A minibinder against a plant diphosphoinositol-polyphosphate diphosphatase

A tryptophan in a loop marks one end of the site on this target, a diphosphoinositol-polyphosphate diphosphatase from flowering plants. From there the site runs past a charged helix and across a short strand to a helix bearing a phenylalanine. The binder has 67 residues. All structures and changes in binding described here come from computation, not measurement.

Target sequence: MVDYGVFRSGFPDSPNFPFLKTLGLRSIIYLCPEPYPEANMKFLNANGIRLFQFGIEGSKEPFVNIPEDLIRDALKLVLDARNRPLLIHCKRGKHRTGCLVGCLRKLQNWCLSTIFDEYLRYAADKARVADQRFMEQFDISSLKQLPSSFSYSNS

Starting binder sequence: MLIPSIEFTDEPNVLRLHLFAAPAPGEDEAEARRALEALFERFRRRAEAAGLDVTRSEDDLRIARRQ

Computed backbone of the complex, before any changes:
Amino acid sequence: MVDYGVFRSGFPDSPNFPFLKTLGLRSIIYLCPEPYPEANMKFLNANGIRLFQFGIEGSKEPFVNIPEDLIRDALKLVLDARNRPLLIHCKRGKHRTGCLVGCLRKLQNWCLSTIFDEYLRYAADKARVADQRFMEQFDISSLKQLPSSFSYSNS
Amino acid sequence: MLIPSIEFTDEPNVLRLHLFAAPAPGEDEAEARRALEALFERFRRRAEAAGLDVTRSEDDLRIARRQ
Repeated sequence: MVDYGVFRSGFPDSPNFPFLKTLGLRSIIYLCPEPYPEANMKFLNANGIRLFQFGIEGSKEPFVNIPEDLIRDALKLVLDARNRPLLIHCKRGKHRTGCLVGCLRKLQNWCLSTIFDEYLRYAADKARVADQRFMEQFDISSLKQLPSSFSYSNS
Repeated sequence: MLIPSIEFTDEPNVLRLHLFAAPAPGEDEAEARRALEALFERFRRRAEAAGLDVTRSEDDLRIARRQ
């Protein structure tokens, strides 16, 4: 059975928690450096949802610096089926989230044009060339050596 | 793998679910479309079982709590 248990979003707020509960999330990958808000943490704790935080600073023009090692570490968690269903989110669900998803697609052997189409679908008029360059240059060789239990494919 | 995007709207009882359909390596467009259609149906069934209203526009679902 193909598992669709990965979601992406902007920052959920307390009115959104009833819907998030219906997803049966086991974990959240939070890509911001700020402490997770207390209301959100209480919701996670009440529902047995584990938080994995990878603090990536929000980037400003003209200098965008996305830590490749943090993205690689977050990908290891996404690849581990034991963490699913999972939600990936940052502030707006576009840039940092888009970079992580795009790098996942690269590991899944998507061609770059399709990776960029998905990124642009959600980033739209906020799209950044630096994010696309990051995804293009991201090295996946070490991640391909992970045990098959960490892979999404059924190979 | 489909990765649905959840858009939290200004109405706290309403959200939108967005899908992006693209062929995986070794998959054609018809296979990708079938996977997307299957996922929409699974979400519809699960949401309706949870008492939620689901409406669809192209590759988007609007999911709302019932009154």

At the start, binder P4 and I6 form backbone hydrogen bonds with R8 of the target's strand. Binder I3 and F8 pack on either side of this pairing, while binder F20 lies against target W110 and the charged helix. Each step mutates the running best, initially this design, and is compared with it.

Step 1, I6→L/F8→V in the binder's first strand, is predicted to impair binding. Leucine keeps the backbone bond to target R8 and the contact with F19 but loses F7. Binder F8 covered target S9, G10, F11, P12 and N16, whereas valine only grazes the last three. Lost packing is a plausible cause, though either mutation could be responsible.

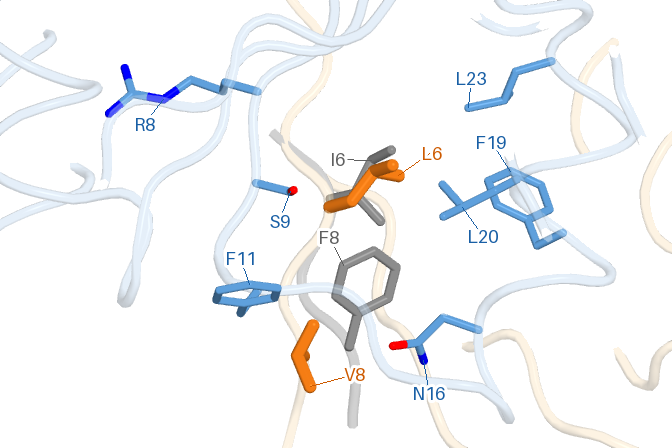
I6→L/F8→V near target R8, F11, N16 and F19, with old side chains gray, new ones orange and target residues blue. Here and below, any dashes link polar atoms that lie close in one sampled model; the description keeps to bonds found in a majority of the models.

Step 2 makes I3→Y in the binder's N-terminal loop and L15→M in its second strand, and the design is predicted to bind far more weakly. Isoleucine packed against target V6, F7, R8, V101 and R105. Tyrosine keeps V6 and R105 and reaches L104 but leaves the others, and neighbouring binder M1 loses its hold. Methionine at 15 retains target F19 and adds N16, so suspicion falls mainly on the ring at position 3.

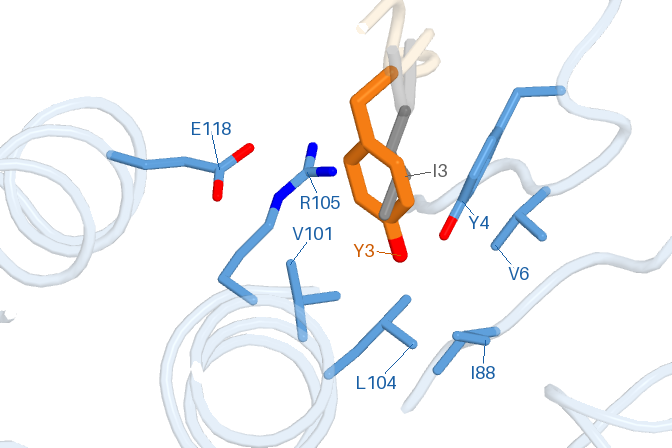
I3→Y among target V6, V101, L104 and R105.

With I3→F/S5→E/R46→Y/D60→Q, step 3 comes out far behind in the prediction. Phenylalanine also trades target F7 and R8 for L104. Glutamate in the first strand keeps serine's contacts with target R8 and Y122, and position 46, on the binder's helix, stays marginal. Neutral glutamine in the fourth strand gives up the salt bridge from D60 to target R121. The effects cannot be separated, but a ring at 3 again accompanies lost packing on the target's strand.

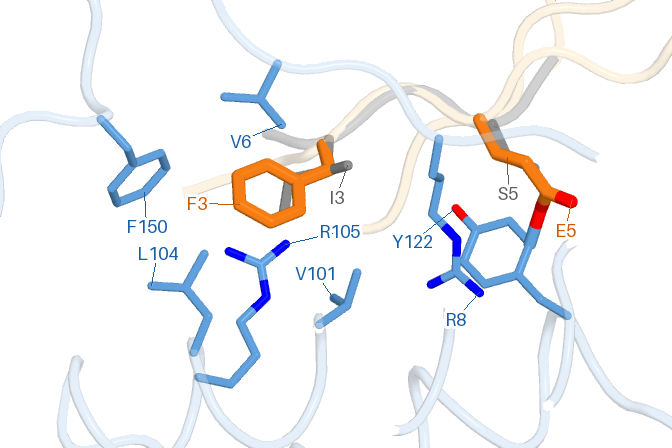
I3→F/S5→E with target V6, R8, L104, R105 and Y122.

For step 4, I3→W/L39→V, the predicted effect is strongly negative. The complex cannot be modelled reliably, so no new contacts can be read. Binder L39, on the helix, had no stable contact to lose. Tryptophan may be too bulky for the space isoleucine filled, although valine could also disturb the binder's own packing.

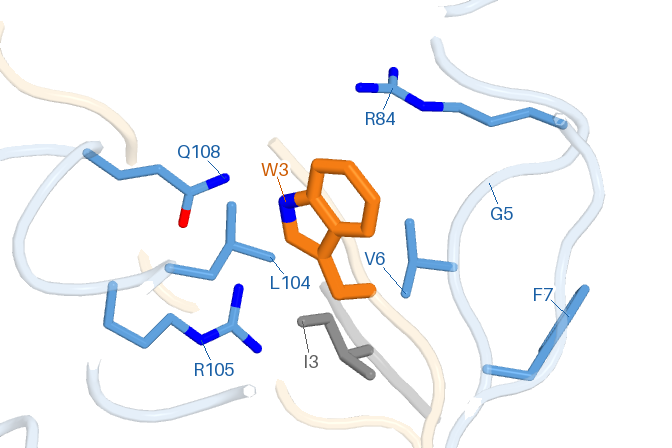
I3→W near target V6, F7, L104 and R105.

Step 5, F8→K/L15→G, is expected to reduce affinity sharply. Lysine forms a salt bridge with target D13 but abandons the whole surface the phenylalanine covered. Glycine loses leucine's contact with target F19 and may loosen the binder's strand, and the bridge from binder D60 to target R121 also disappears. One new charge pair apparently cannot repay these losses.

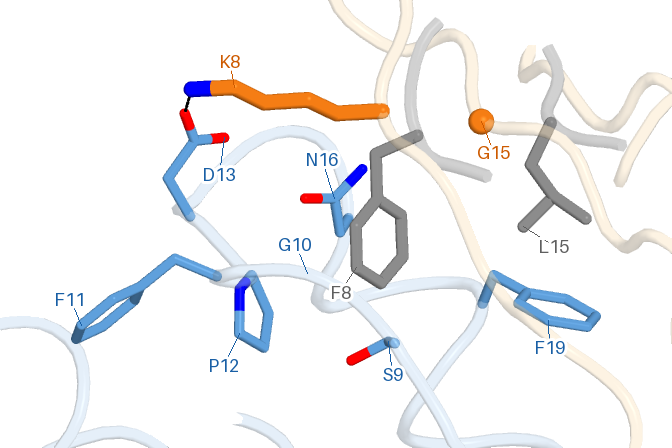
F8→K/L15→G beside target F11, P12, D13, N16 and F19.

Step 6 is R65→D alone, in the binder's fourth strand, and predicted binding is essentially unchanged. Arginine only brushed target P18, and aspartate has no lasting contact. Tolerance of a charge reversal suggests that this position contributes little in this design. The starting design remains the running best.

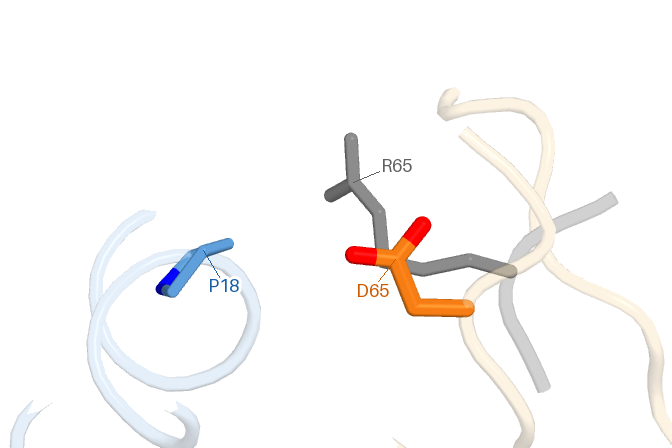
R65→D next to target P18.

The single mutation L15→F, step 7, is predicted to impair binding. Phenylalanine keeps target F19 and adds N16, while binder P12 loses target P15. The larger ring may push the adjacent binder loop away, so reaching another residue need not mean a better fit. This also cautions against assuming that methionine was harmless here in step 2.

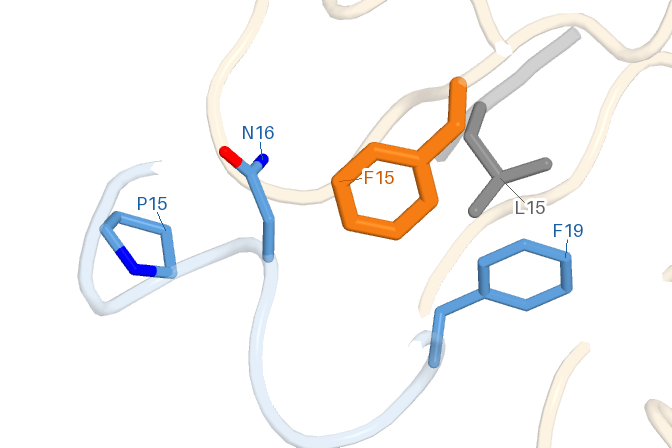
L15→F with target P15, N16 and F19.

Step 8, P12→V/R46→N, comes out about level in the prediction and is not kept. Valine in the binder's loop gives up proline's packing on target P15. On the helix, a faint touch of target T22 and L23 becomes an equally faint one of Y4. The P15 contact thus looks dispensable, and its loss alone probably does not explain step 7.

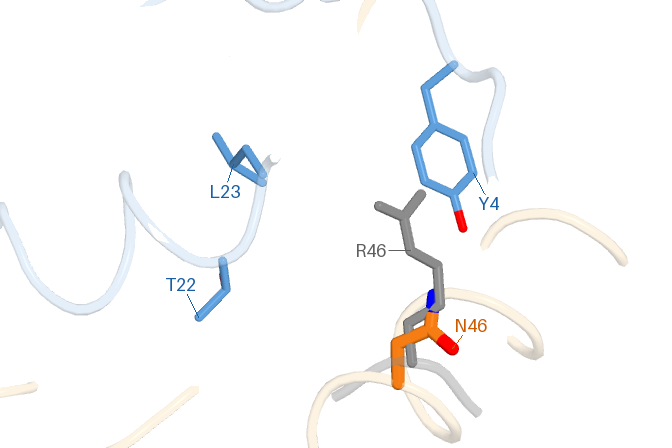
R46→N near target Y4, T22 and L23.

After I3→Y/F43→L in step 9, the design is predicted to bind much more weakly. No dependable arrangement of the complex emerges. Both original residues packed on target F7, I3 from the loop and F43 from the helix, so the pair may remove support from two sides at once.

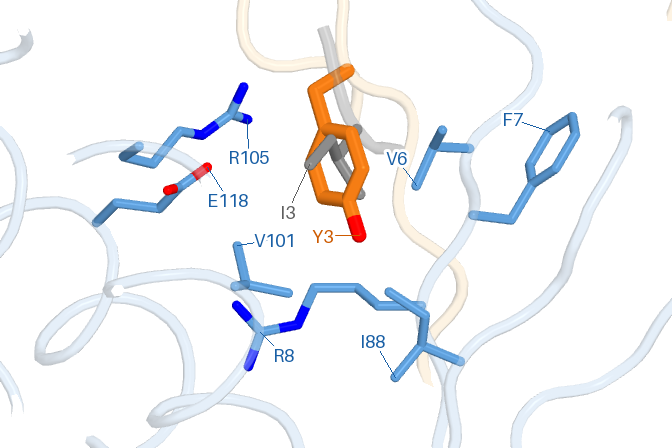
I3→Y amid target V6, F7, R8, V101 and R105.

Step 10, L52→F in the binder's third strand, is expected to enhance affinity. Leucine scarcely reached target F19, whereas phenylalanine packs on both P18 and F19. The ring seems to close a gap over this nonpolar helix surface, and as the only mutation it earns the credit. This design becomes the running best.

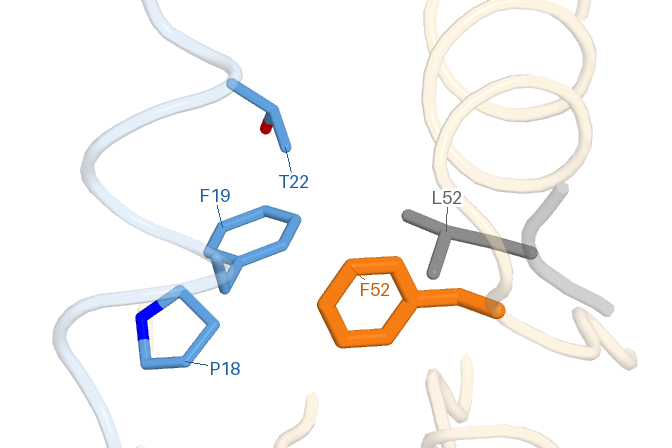
L52→F against target P18, F19 and T22.

Step 11 combines L19→W/F20→D/D59→Q/D60→W, in two binder loops and the fourth strand, and comes out behind in the prediction. Aspartate at 20 forms a salt bridge with target R121 but surrenders phenylalanine's packing on W110, T114, D117 and E118. The other three positions lose their links to R121, including a backbone hydrogen bond from L19 and the bridge from D60. In effect, one salt bridge replaces another while packing shrinks, which may explain the decline.

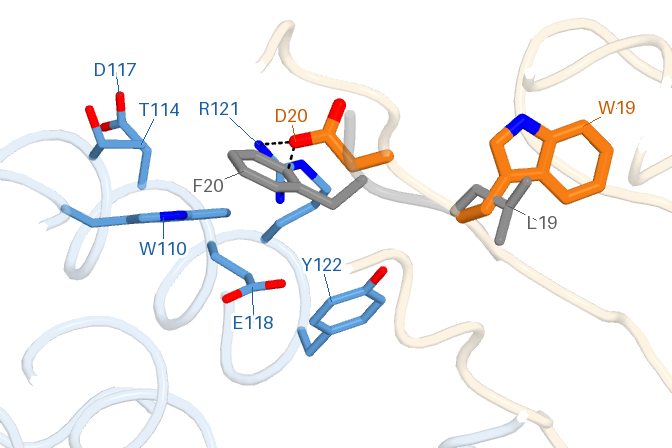
L19→W/F20→D with target W110, D117, E118 and R121.

Step 12, F20→Y/A22→I/A35→S/F43→V, is predicted to improve binding. Tyrosine keeps target D117 and R121 and gains a backbone hydrogen bond with Y122, while leaving W110, T114 and E118. Further along the loop, isoleucine holds W110 as alanine did and adds E118, and binder P25 now reaches W110 too. On the helix, valine contacts target F19 instead of F7, and serine only skims V2. The loop may share out its packing better, but no mutation is isolated. All four enter the running best.

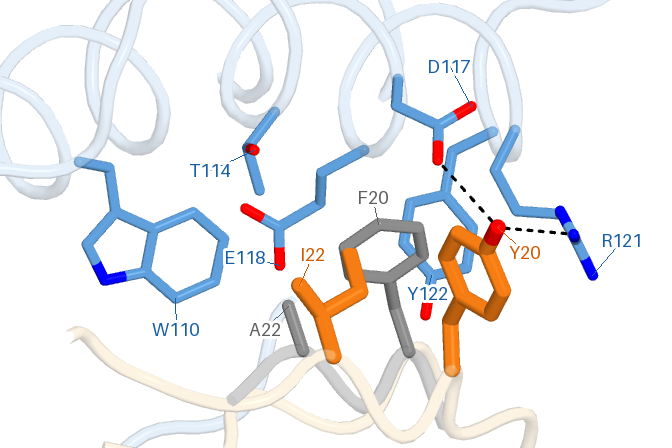
F20→Y/A22→I facing target W110, D117, E118, R121 and Y122.

With L2→Q/N13→D, both in binder loops, step 13 is predicted to bind more tightly and becomes the running best. Position 2 goes from grazing target V2 and V6 to grazing V6 and R105, and position 13 has no stable contact before or after. These contacts do not explain the gain. New hydrogen bonds do appear elsewhere, from binder R42 to target V2 and Y4 and from binder V43 to Y4, so the effect may be indirect.

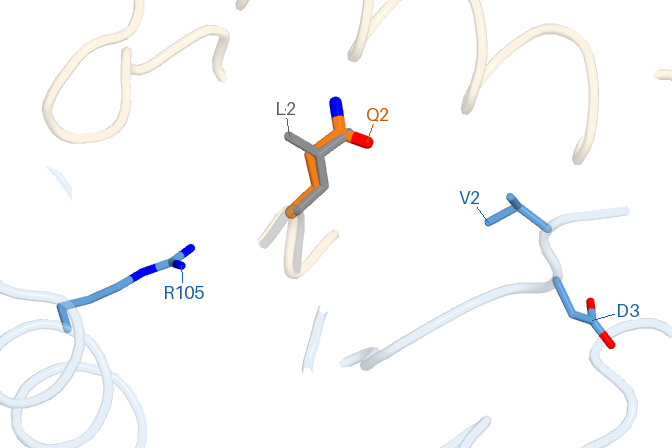
L2→Q near target V2, D3 and R105.

The predicted effect of step 14, S5→A/L39→Q/R46→K/R65→Q, is negative. In the running best, binder L39 and R46 both pack on target Y4, and R46 forms a salt bridge with D3. Glutamine and lysine lose these contacts, and the hydrogen bonds from binder R42 and V43 go as well. Positions 5 and 65 keep their partners. Release of the target's N-terminal loop is the likeliest cause, suggesting that position 46 matters more now than in step 8.

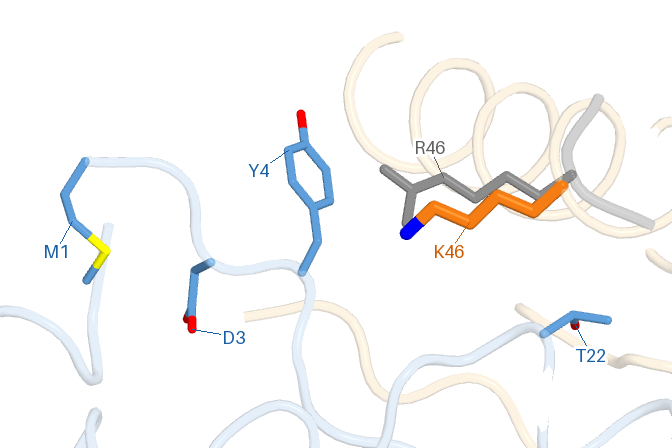
R46→K with target D3, Y4 and T22.

Step 15, F8→W/H18→L in the binder's first two strands, leaves predicted binding about the same and is not carried forward. Tryptophan covers most of phenylalanine's surface, exchanging target F11 for L20 and hydrogen bonding to the backbone of G10. Leucine packs on target Y122, where H18 had a backbone hydrogen bond. Some of the helix's contacts with target V2 and Y4 are lost, so gains and losses may cancel.

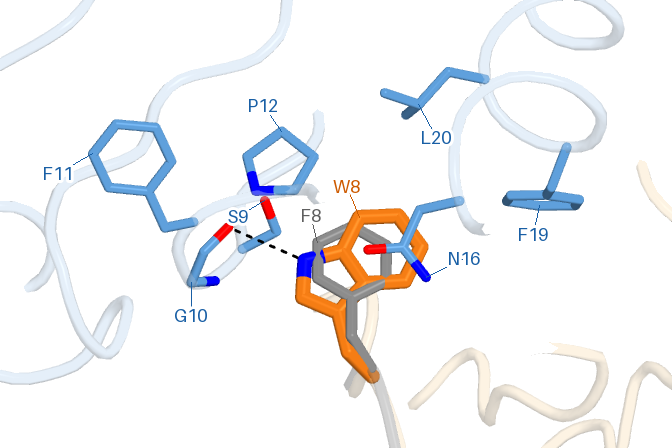
F8→W beside target G10, F11, P12, N16 and L20.

Step 16, I3→Y/Y20→Q/R42→F/R46→H, is expected to reduce affinity greatly. Tyrosine at 3 gains target L104 and a hydrogen bond to Q108 but once more leaves F7 and R8. Glutamine at 20 hydrogen bonds to target R121 and loses packing on Y122. Replacing the helix arginines removes their interactions with target V2, D3 and Y4, leaving F42 against target M1. Three regions change together, so the blame cannot be assigned.

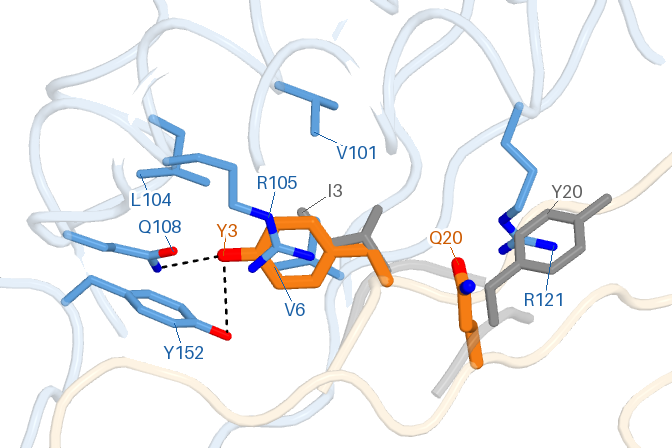
I3→Y/Y20→Q with target V6, L104, R105, Q108 and R121.

The best design overall is that of step 13, carrying L2→Q/N13→D/F20→Y/A22→I/A35→S/F43→V/L52→F. It is predicted to bind far more tightly than the start, with a confidently modelled interface.

Final binder sequence: MQIPSIEFTDEPDVLRLHLYAIPAPGEDEAEARRSLEALFERVRRRAEAAGFDVTRSEDDLRIARRQ

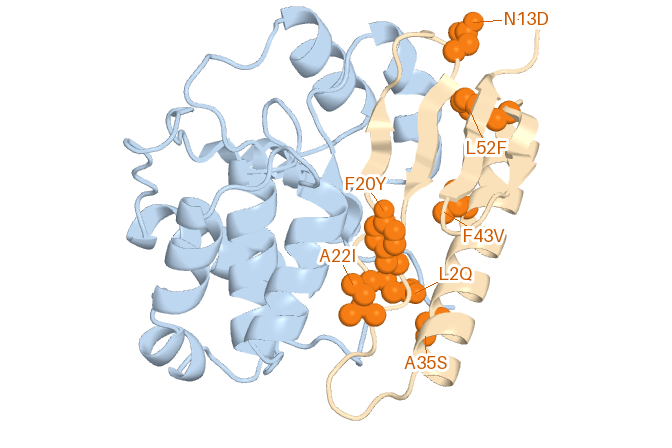
The final complex, with the target pale blue, the binder pale orange and side chains that differ from the start as orange spheres.

The predictions favor a binder that pairs its backbone with target R8 through positions 4 and 6 and keeps isoleucine at 3, against target V6, F7 and V101. Every design with an aromatic residue at 3 falls far behind in the prediction, although each also carries other mutations. Rings suit position 8, over target S9 to P12 and N16, and position 52, where phenylalanine on target P18 and F19 gives the only predicted gain traced to one mutation. Around F19, they favor leucine over phenylalanine at binder position 15.

At the other end, the favored designs have an aromatic residue at 20 against target R121 and nonpolar residues at 22 and 25 on W110. Once the binder's helix engages the target's N-terminal loop, L39, R42 and R46 appear worth keeping, while positions 12 and 65 look tolerant where tested alone or in a pair. The predictions discourage giving up broad packing for a lone salt bridge or hydrogen bond.